Nanobody edits against a Pseudomonas DUF4087 protein

The target is a DUF4087 domain-containing protein from Pseudomonas, possibly one domain of it: MRLFRISGSVALLTVSLTSLANAAQPAEERLCGWYENSAPRVINLIDHEGSWKIATADGYNAPGQKPVFRSSQWIRTNGDYGYGCACVSGELDEQTHTVNAITTATARTLSACRADTTLREPSMLKGKNVVGAIVM

The starting nanobody, numbered sequentially like the target: EVQLQESGGGLVQAGGSLRLSCAASGSISSYDSMGWYRQAPGKQREVVAVISSGGSTYYVDSVKGRFTISRDNAKNTVYLQMNSLKPEDTAVYYCNVQTLQPFVPTEWGKGTLVTVSS

Modelled complex:
Amino acid sequence: MRLFRISGSVALLTVSLTSLANAAQPAEERLCGWYENSAPRVINLIDHEGSWKIATADGYNAPGQKPVFRSSQWIRTNGDYGYGCACVSGELDEQTHTVNAITTATARTLSACRADTTLREPSMLKGKNVVGAIVM
Amino acid sequence: EVQLQESGGGLVQAGGSLRLSCAASGSISSYDSMGWYRQAPGKQREVVAVISSGGSTYYVDSVKGRFTISRDNAKNTVYLQMNSLKPEDTAVYYCNVQTLQPFVPTEWGKGTLVTVSS
Repeated sequence: MRLFRISGSVALLTVSLTSLANAAQPAEERLCGWYENSAPRVINLIDHEGSWKIATADGYNAPGQKPVFRSSQWIRTNGDYGYGCACVSGELDEQTHTVNAITTATARTLSACRADTTLREPSMLKGKNVVGAIVM
Repeated sequence: EVQLQESGGGLVQAGGSLRLSCAASGSISSYDSMGWYRQAPGKQREVVAVISSGGSTYYVDSVKGRFTISRDNAKNTVYLQMNSLKPEDTAVYYCNVQTLQPFVPTEWGKGTLVTVSS
């Protein structure tokens, strides 16, 4: 009774698992959450699973149109750096938590992300010394 | 402001090749991505290929292996080499430029028509 079904299924499962990672999923996926530009050329999309890299200081920059925000859709934390609410669609790399490409992007109201209790709004409090239990 | 000048569209037979060019001028020092999009009659505009300032590329699956995007940063020009053209590639092709800055709108070209006859 393992002879027919188990043998055939095991062979198929093995091949499927090895090729499934990212290569078998070229289709668009959509991420929604906090789009944070925290430093020059450092951009992440922060959803319920965590942080997805869009651009990094070492020169990575996901190809594709990034969302464009109105001033009411953006919280400034340092000059023009800050964060807003957005959705991006494109190709994702789950292993590296990286956005490999953006095919579409939409800026959204801040309330869209604030209404989602699974999201953690980025901190505006950076750059202060945090030593031991004393903050400030 | 940025101005985009597209060229290279036209009529070509299936299996043929065409090279599109798009020169950007104006306030271009902050650009990170340049791209090609297309719109066929009755369809929404879709991404074709995008290239970042660091050279990372993206292609829609239907053009992979046939189209090549490249850029000349000294000339602020993006190119699309289109080989093995098919009738379904018939569309108006638009270029754009994008920045990492959150408030700068995407700038679009006026488009160039590519017609692929069978």

None of these binders has been made or tested; all structures and binding effects are predictions.

Problem: Does changing binder methionine 34 to valine gain or lose affinity compared with the starting design?

Solution: It gains predicted affinity and becomes the working design. Neither side chain at this CDR1 position holds a steady target contact, but binder Tyr37 now meets target Gly64. The benefit may be indirect.

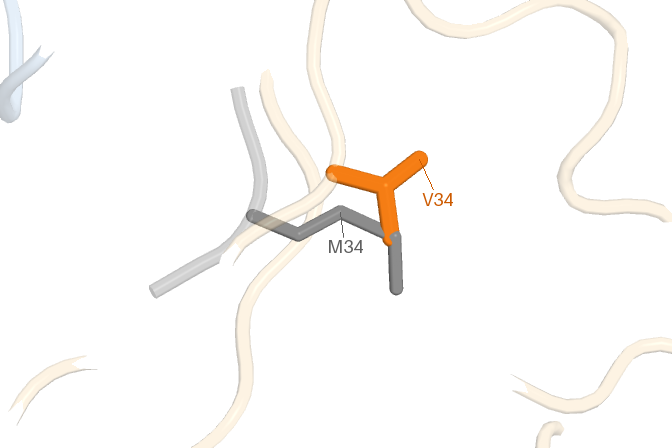
Methionine 34 to valine, with no target residue near enough to draw; close-ups show old side chains gray, new ones orange and target residues blue. The close-ups each come from a single predicted structure, whose polar contacts are dashed; the discussion ignores those that don't recur across predictions.

Problem: Would leucine 100 to tryptophan, in CDR3, hurt binding?

Solution: Yes, it is predicted to hurt badly. Leucine rests against target Arg41, Ile43 and Ala55, whereas the mutant cannot be placed reliably. The large ring system probably does not fit there.

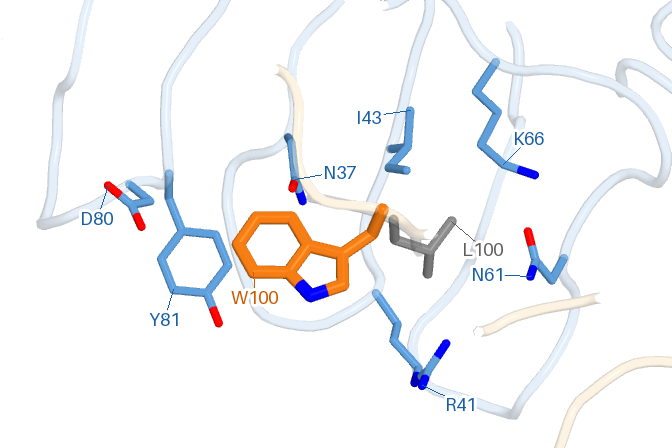
Leucine 100 to tryptophan, with target Arg41, Ile43 and Lys66.

Problem: Evaluate tyrosine 58 to tryptophan, in CDR2: better, worse or equivalent?

Solution: A worse binder, by prediction. Both rings lie against target Pro63 and Ala101, but binder Gln98 loses its hydrogen bond to the target Lys66 backbone. The extra bulk may nudge the binder out of position.

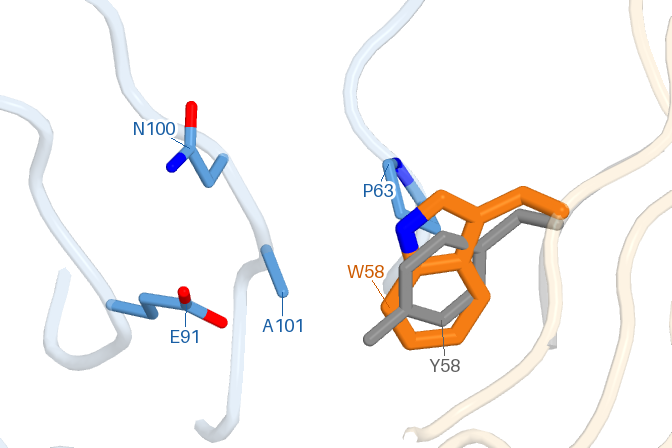
Tyrosine 58 to tryptophan, with target Pro63 and Ala101.

Problem: Is the leucine 100 to aspartate mutant a poorer binder than the working design?

Solution: Yes, it is expected to be far poorer, and its binding position is uncertain. Target Arg41 might seem a partner for an acid, but Ile43 and Ala55 are nonpolar and probably suit leucine better than a charge.

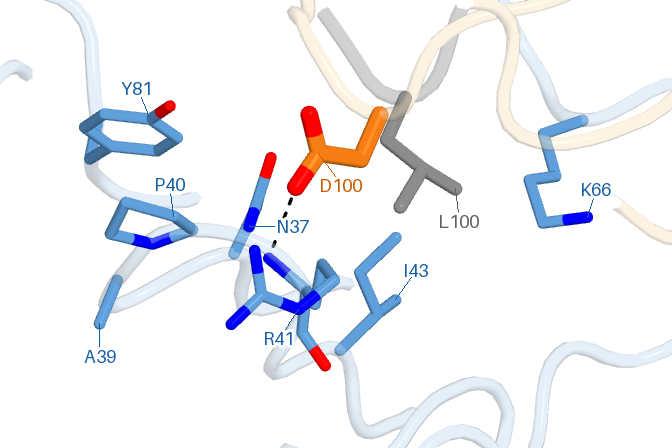
Leucine 100 to aspartate, with target Arg41, Ile43 and Lys66.

Problem: Does proline 102 to leucine, in CDR3, gain or lose affinity?

Solution: It loses predicted affinity. Proline touches target Trp74 and forms a backbone-to-backbone hydrogen bond with target Phe69. With leucine, no dependable arrangement emerges, perhaps because proline's rigidity holds the loop in shape.

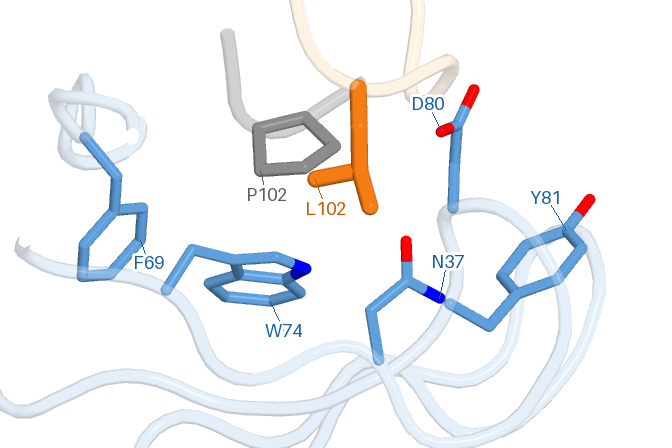
Proline 102 to leucine, with target Phe69 and Trp74.

Problem: Would serine 33 to alanine, in CDR1, hurt binding?

Solution: Yes, it is predicted to hurt. Serine only grazes target Asn61, yet removing its hydroxyl leaves the complex uncertain. So faint a contact does not explain the loss.

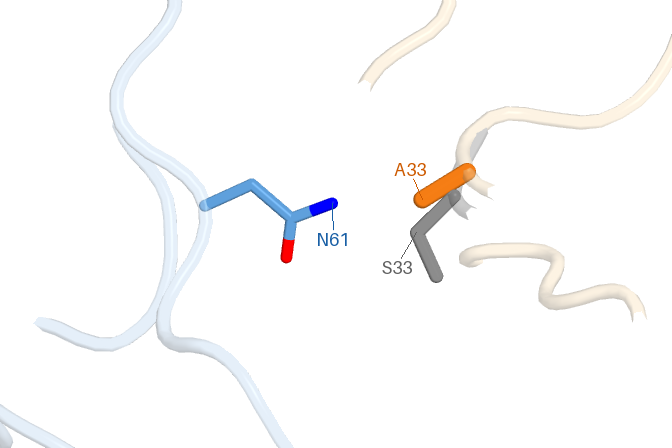
Serine 33 to alanine, with target Asn61.

Problem: Evaluate glutamine 98 to isoleucine, in CDR3: better, worse or equivalent?

Solution: A much worse binder, as modelled. Glutamine hydrogen-bonds to the backbone of target Gly64 and Lys66 and leans on Gln65. Isoleucine's side chain cannot make such bonds, which may be why the mutant finds no convincing fit.

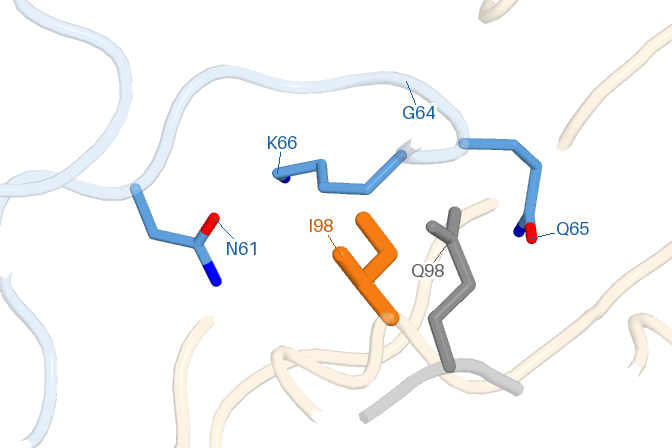
Glutamine 98 to isoleucine, with target Gly64, Gln65 and Lys66.

Problem: Is the glutamine 98 to aspartate mutant a poorer binder?

Solution: No, it is predicted to be about equivalent, and glutamine stays. Aspartate trades the backbone bonds for a hydrogen bond to target Asn61 and a salt bridge with target Lys66. Binder Asp32 also gains a hydrogen bond to Asn61. One set of polar interactions apparently substitutes for another.

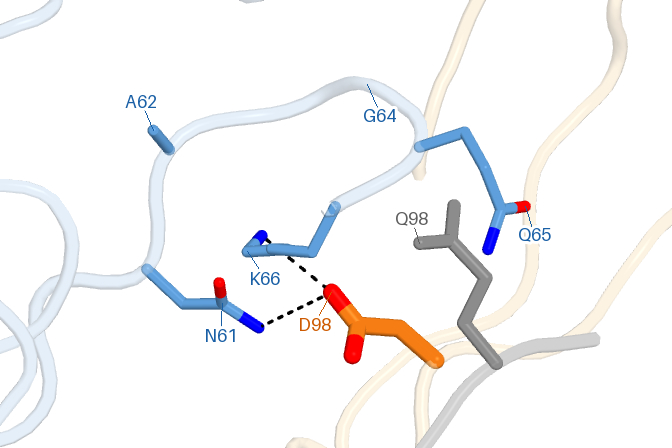
Glutamine 98 to aspartate, with target Asn61, Gly64, Gln65 and Lys66.

Problem: Does leucine 100 to tyrosine gain or lose affinity?

Solution: It loses a great deal of predicted affinity. Leucine's fit against target Arg41, Ile43 and Ala55 gives way to an unresolved placement. Taken with tryptophan and aspartate, this suggests a site for a nonpolar side chain of moderate size.

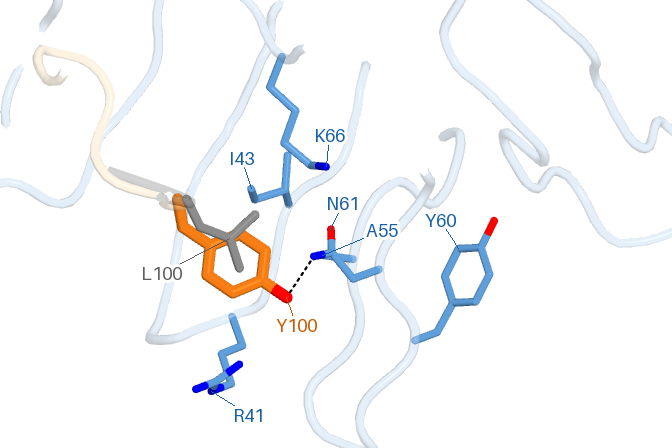
Leucine 100 to tyrosine, with target Arg41, Ile43 and Ala55.

Problem: Would phenylalanine 103 to leucine, in CDR3, hurt binding?

Solution: No, it is predicted to help greatly, and the mutant becomes the working design. Phenylalanine touches target Phe69, Arg70, Ser71, Trp74 and Arg76; leucine keeps only the aromatic partners. Meanwhile binder Leu100 reaches target Lys66 and binder Pro102 settles against target Asn37 and Phe69, though binder Gln98 slips off target Gln65. The smaller side chain may let the loop seat better.

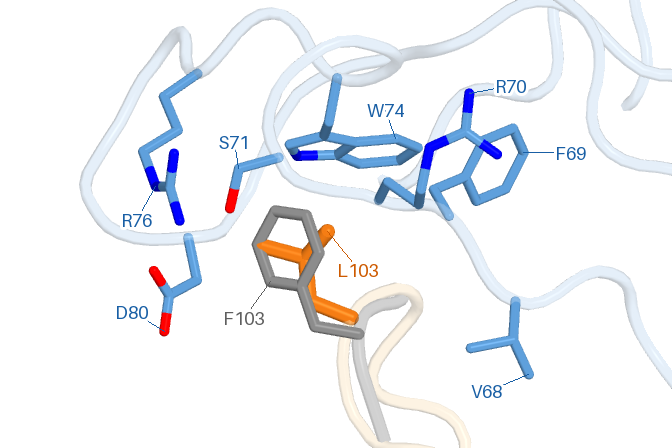
Phenylalanine 103 to leucine, with target Phe69, Arg70, Trp74 and Arg76.

Problem: Evaluate aspartate 32 to tyrosine, in CDR1: better, worse or equivalent?

Solution: A far worse binder, by prediction. Aspartate has a salt bridge with target Arg41 and a backbone hydrogen bond to target Asn61. Tyrosine instead lies against target Asn61 and Lys66, hydrogen-bonding to Lys66 and the Ala62 backbone. Binder Gln98 and Leu100 also lose contacts. The new bonds seemingly cannot replace the charge pair.

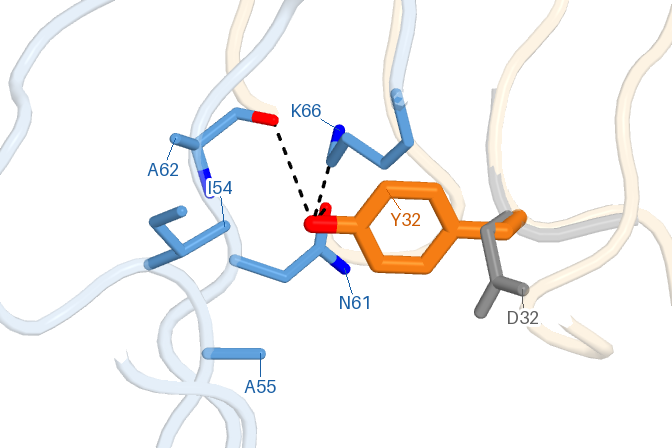
Aspartate 32 to tyrosine, the old binder overlaid on the new pose, with target Asn61, Ala62 and Lys66.

Problem: Is the glutamine 101 to asparagine mutant, edited in CDR3, a poorer binder?

Solution: No, it is predicted to be better, and is carried forward. Glutamine has no lasting target contact, while the shorter asparagine hydrogen-bonds to target Asp80, presumably because its amide is better placed. Binder Pro102 gains target Tyr35 and binder Gln98 regains target Gln65, although binder Gln44 leaves target Thr104.

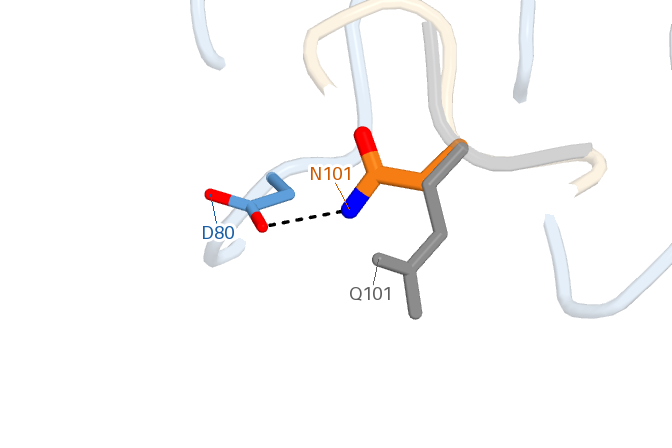
Glutamine 101 to asparagine, with target Asp80.

Problem: Does asparagine 101 to alanine gain or lose affinity?

Solution: Predicted affinity falls sharply. Alanine loses the bond to target Asp80 and merely brushes target Asn37. Binder Pro102 exchanges target Tyr35 for Asp80 and Tyr81, suggesting that asparagine also helps position the loop.

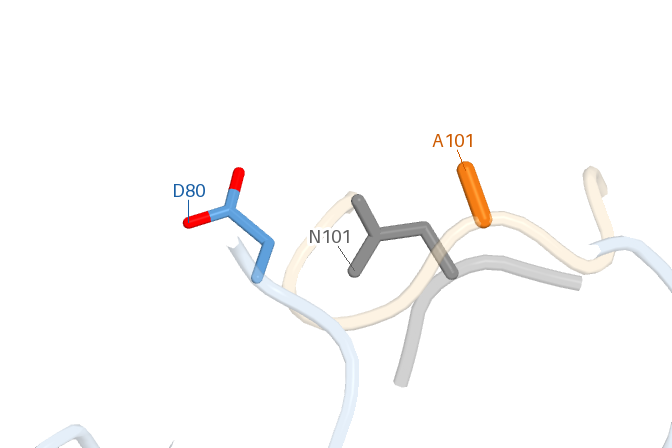
Asparagine 101 to alanine, with target Asp80.

Problem: Would aspartate 32 to phenylalanine hurt binding?

Solution: Yes, it is predicted to hurt severely. The ring touches target Arg41 and Asn61, but the salt bridge is gone, as are binder Gln98's bonds to the target backbone. As with tyrosine, both lost charge and added bulk could be responsible.

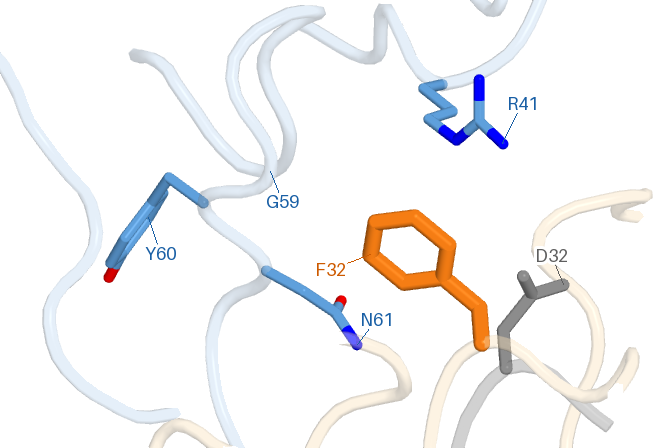
Aspartate 32 to phenylalanine, with target Arg41 and Asn61.

Problem: Evaluate leucine 103 to phenylalanine, with Asn101 now present: better, worse or equivalent?

Solution: A much worse binder, as computed. Phenylalanine keeps leucine's contacts with target Phe69, Trp74 and Asp80 and adds Arg70 and Arg76. Binder Tyr37 gains a bond to the target Gly64 backbone, but binder Asp32, Val47 and Gln98 lose contacts with target Asn61, Gly64 and Gln65, respectively. More local contact seems to cost fit elsewhere.

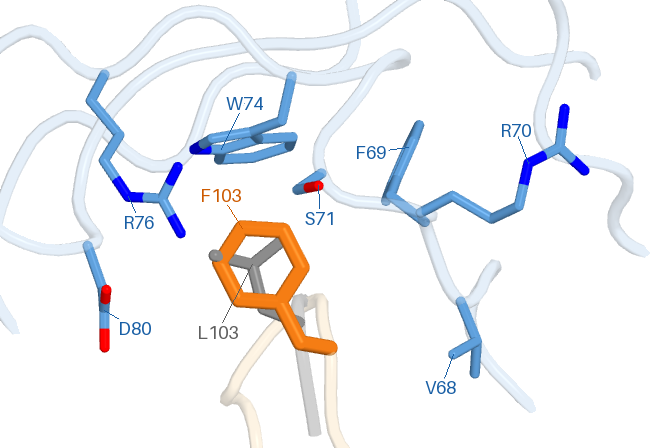
Leucine 103 to phenylalanine, with target Phe69, Arg70, Trp74, Arg76 and Asp80.

The best design combines methionine 34 to valine, phenylalanine 103 to leucine and glutamine 101 to asparagine. It is predicted to bind far better than the start, with a confidently modelled interface.

Its sequence is: EVQLQESGGGLVQAGGSLRLSCAASGSISSYDSVGWYRQAPGKQREVVAVISSGGSTYYVDSVKGRFTISRDNAKNTVYLQMNSLKPEDTAVYYCNVQTLNPLVPTEWGKGTLVTVSS

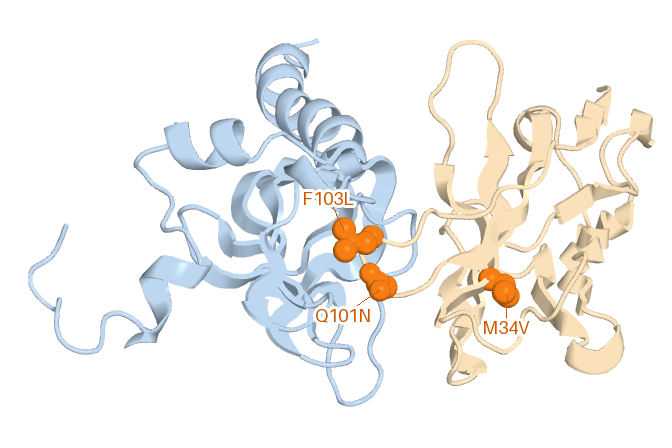
The final complex, with the target pale blue, the binder pale orange and the changed side chains as orange spheres.

The predictions favor a CDR3 with closely fitted side chains: leucine at 100 against target Arg41, Ile43, Ala55 and Lys66; asparagine at 101 bonding to target Asp80; and proline at 102 and leucine at 103 against target Phe69 and Trp74. Position 98 wants a polar partner for the target loop around Lys66, either glutamine or aspartate. Outside CDR3, they favor aspartate at 32 facing target Arg41, serine at 33, valine at 34 and tyrosine at 58 over target Pro63 and Ala101. Binder Tyr37, Val47, Val50, Thr106 and Trp108 also line the target stretch from Pro63 to Gln65, but were never varied.

The predictions weigh against aromatic rings at 32, 100 and 103, tryptophan at 58, an acid at 100, leucine at 102, and nonpolar replacements at 33, 98 and 101. On this target, a side chain that touches more residues is not necessarily one that fits better.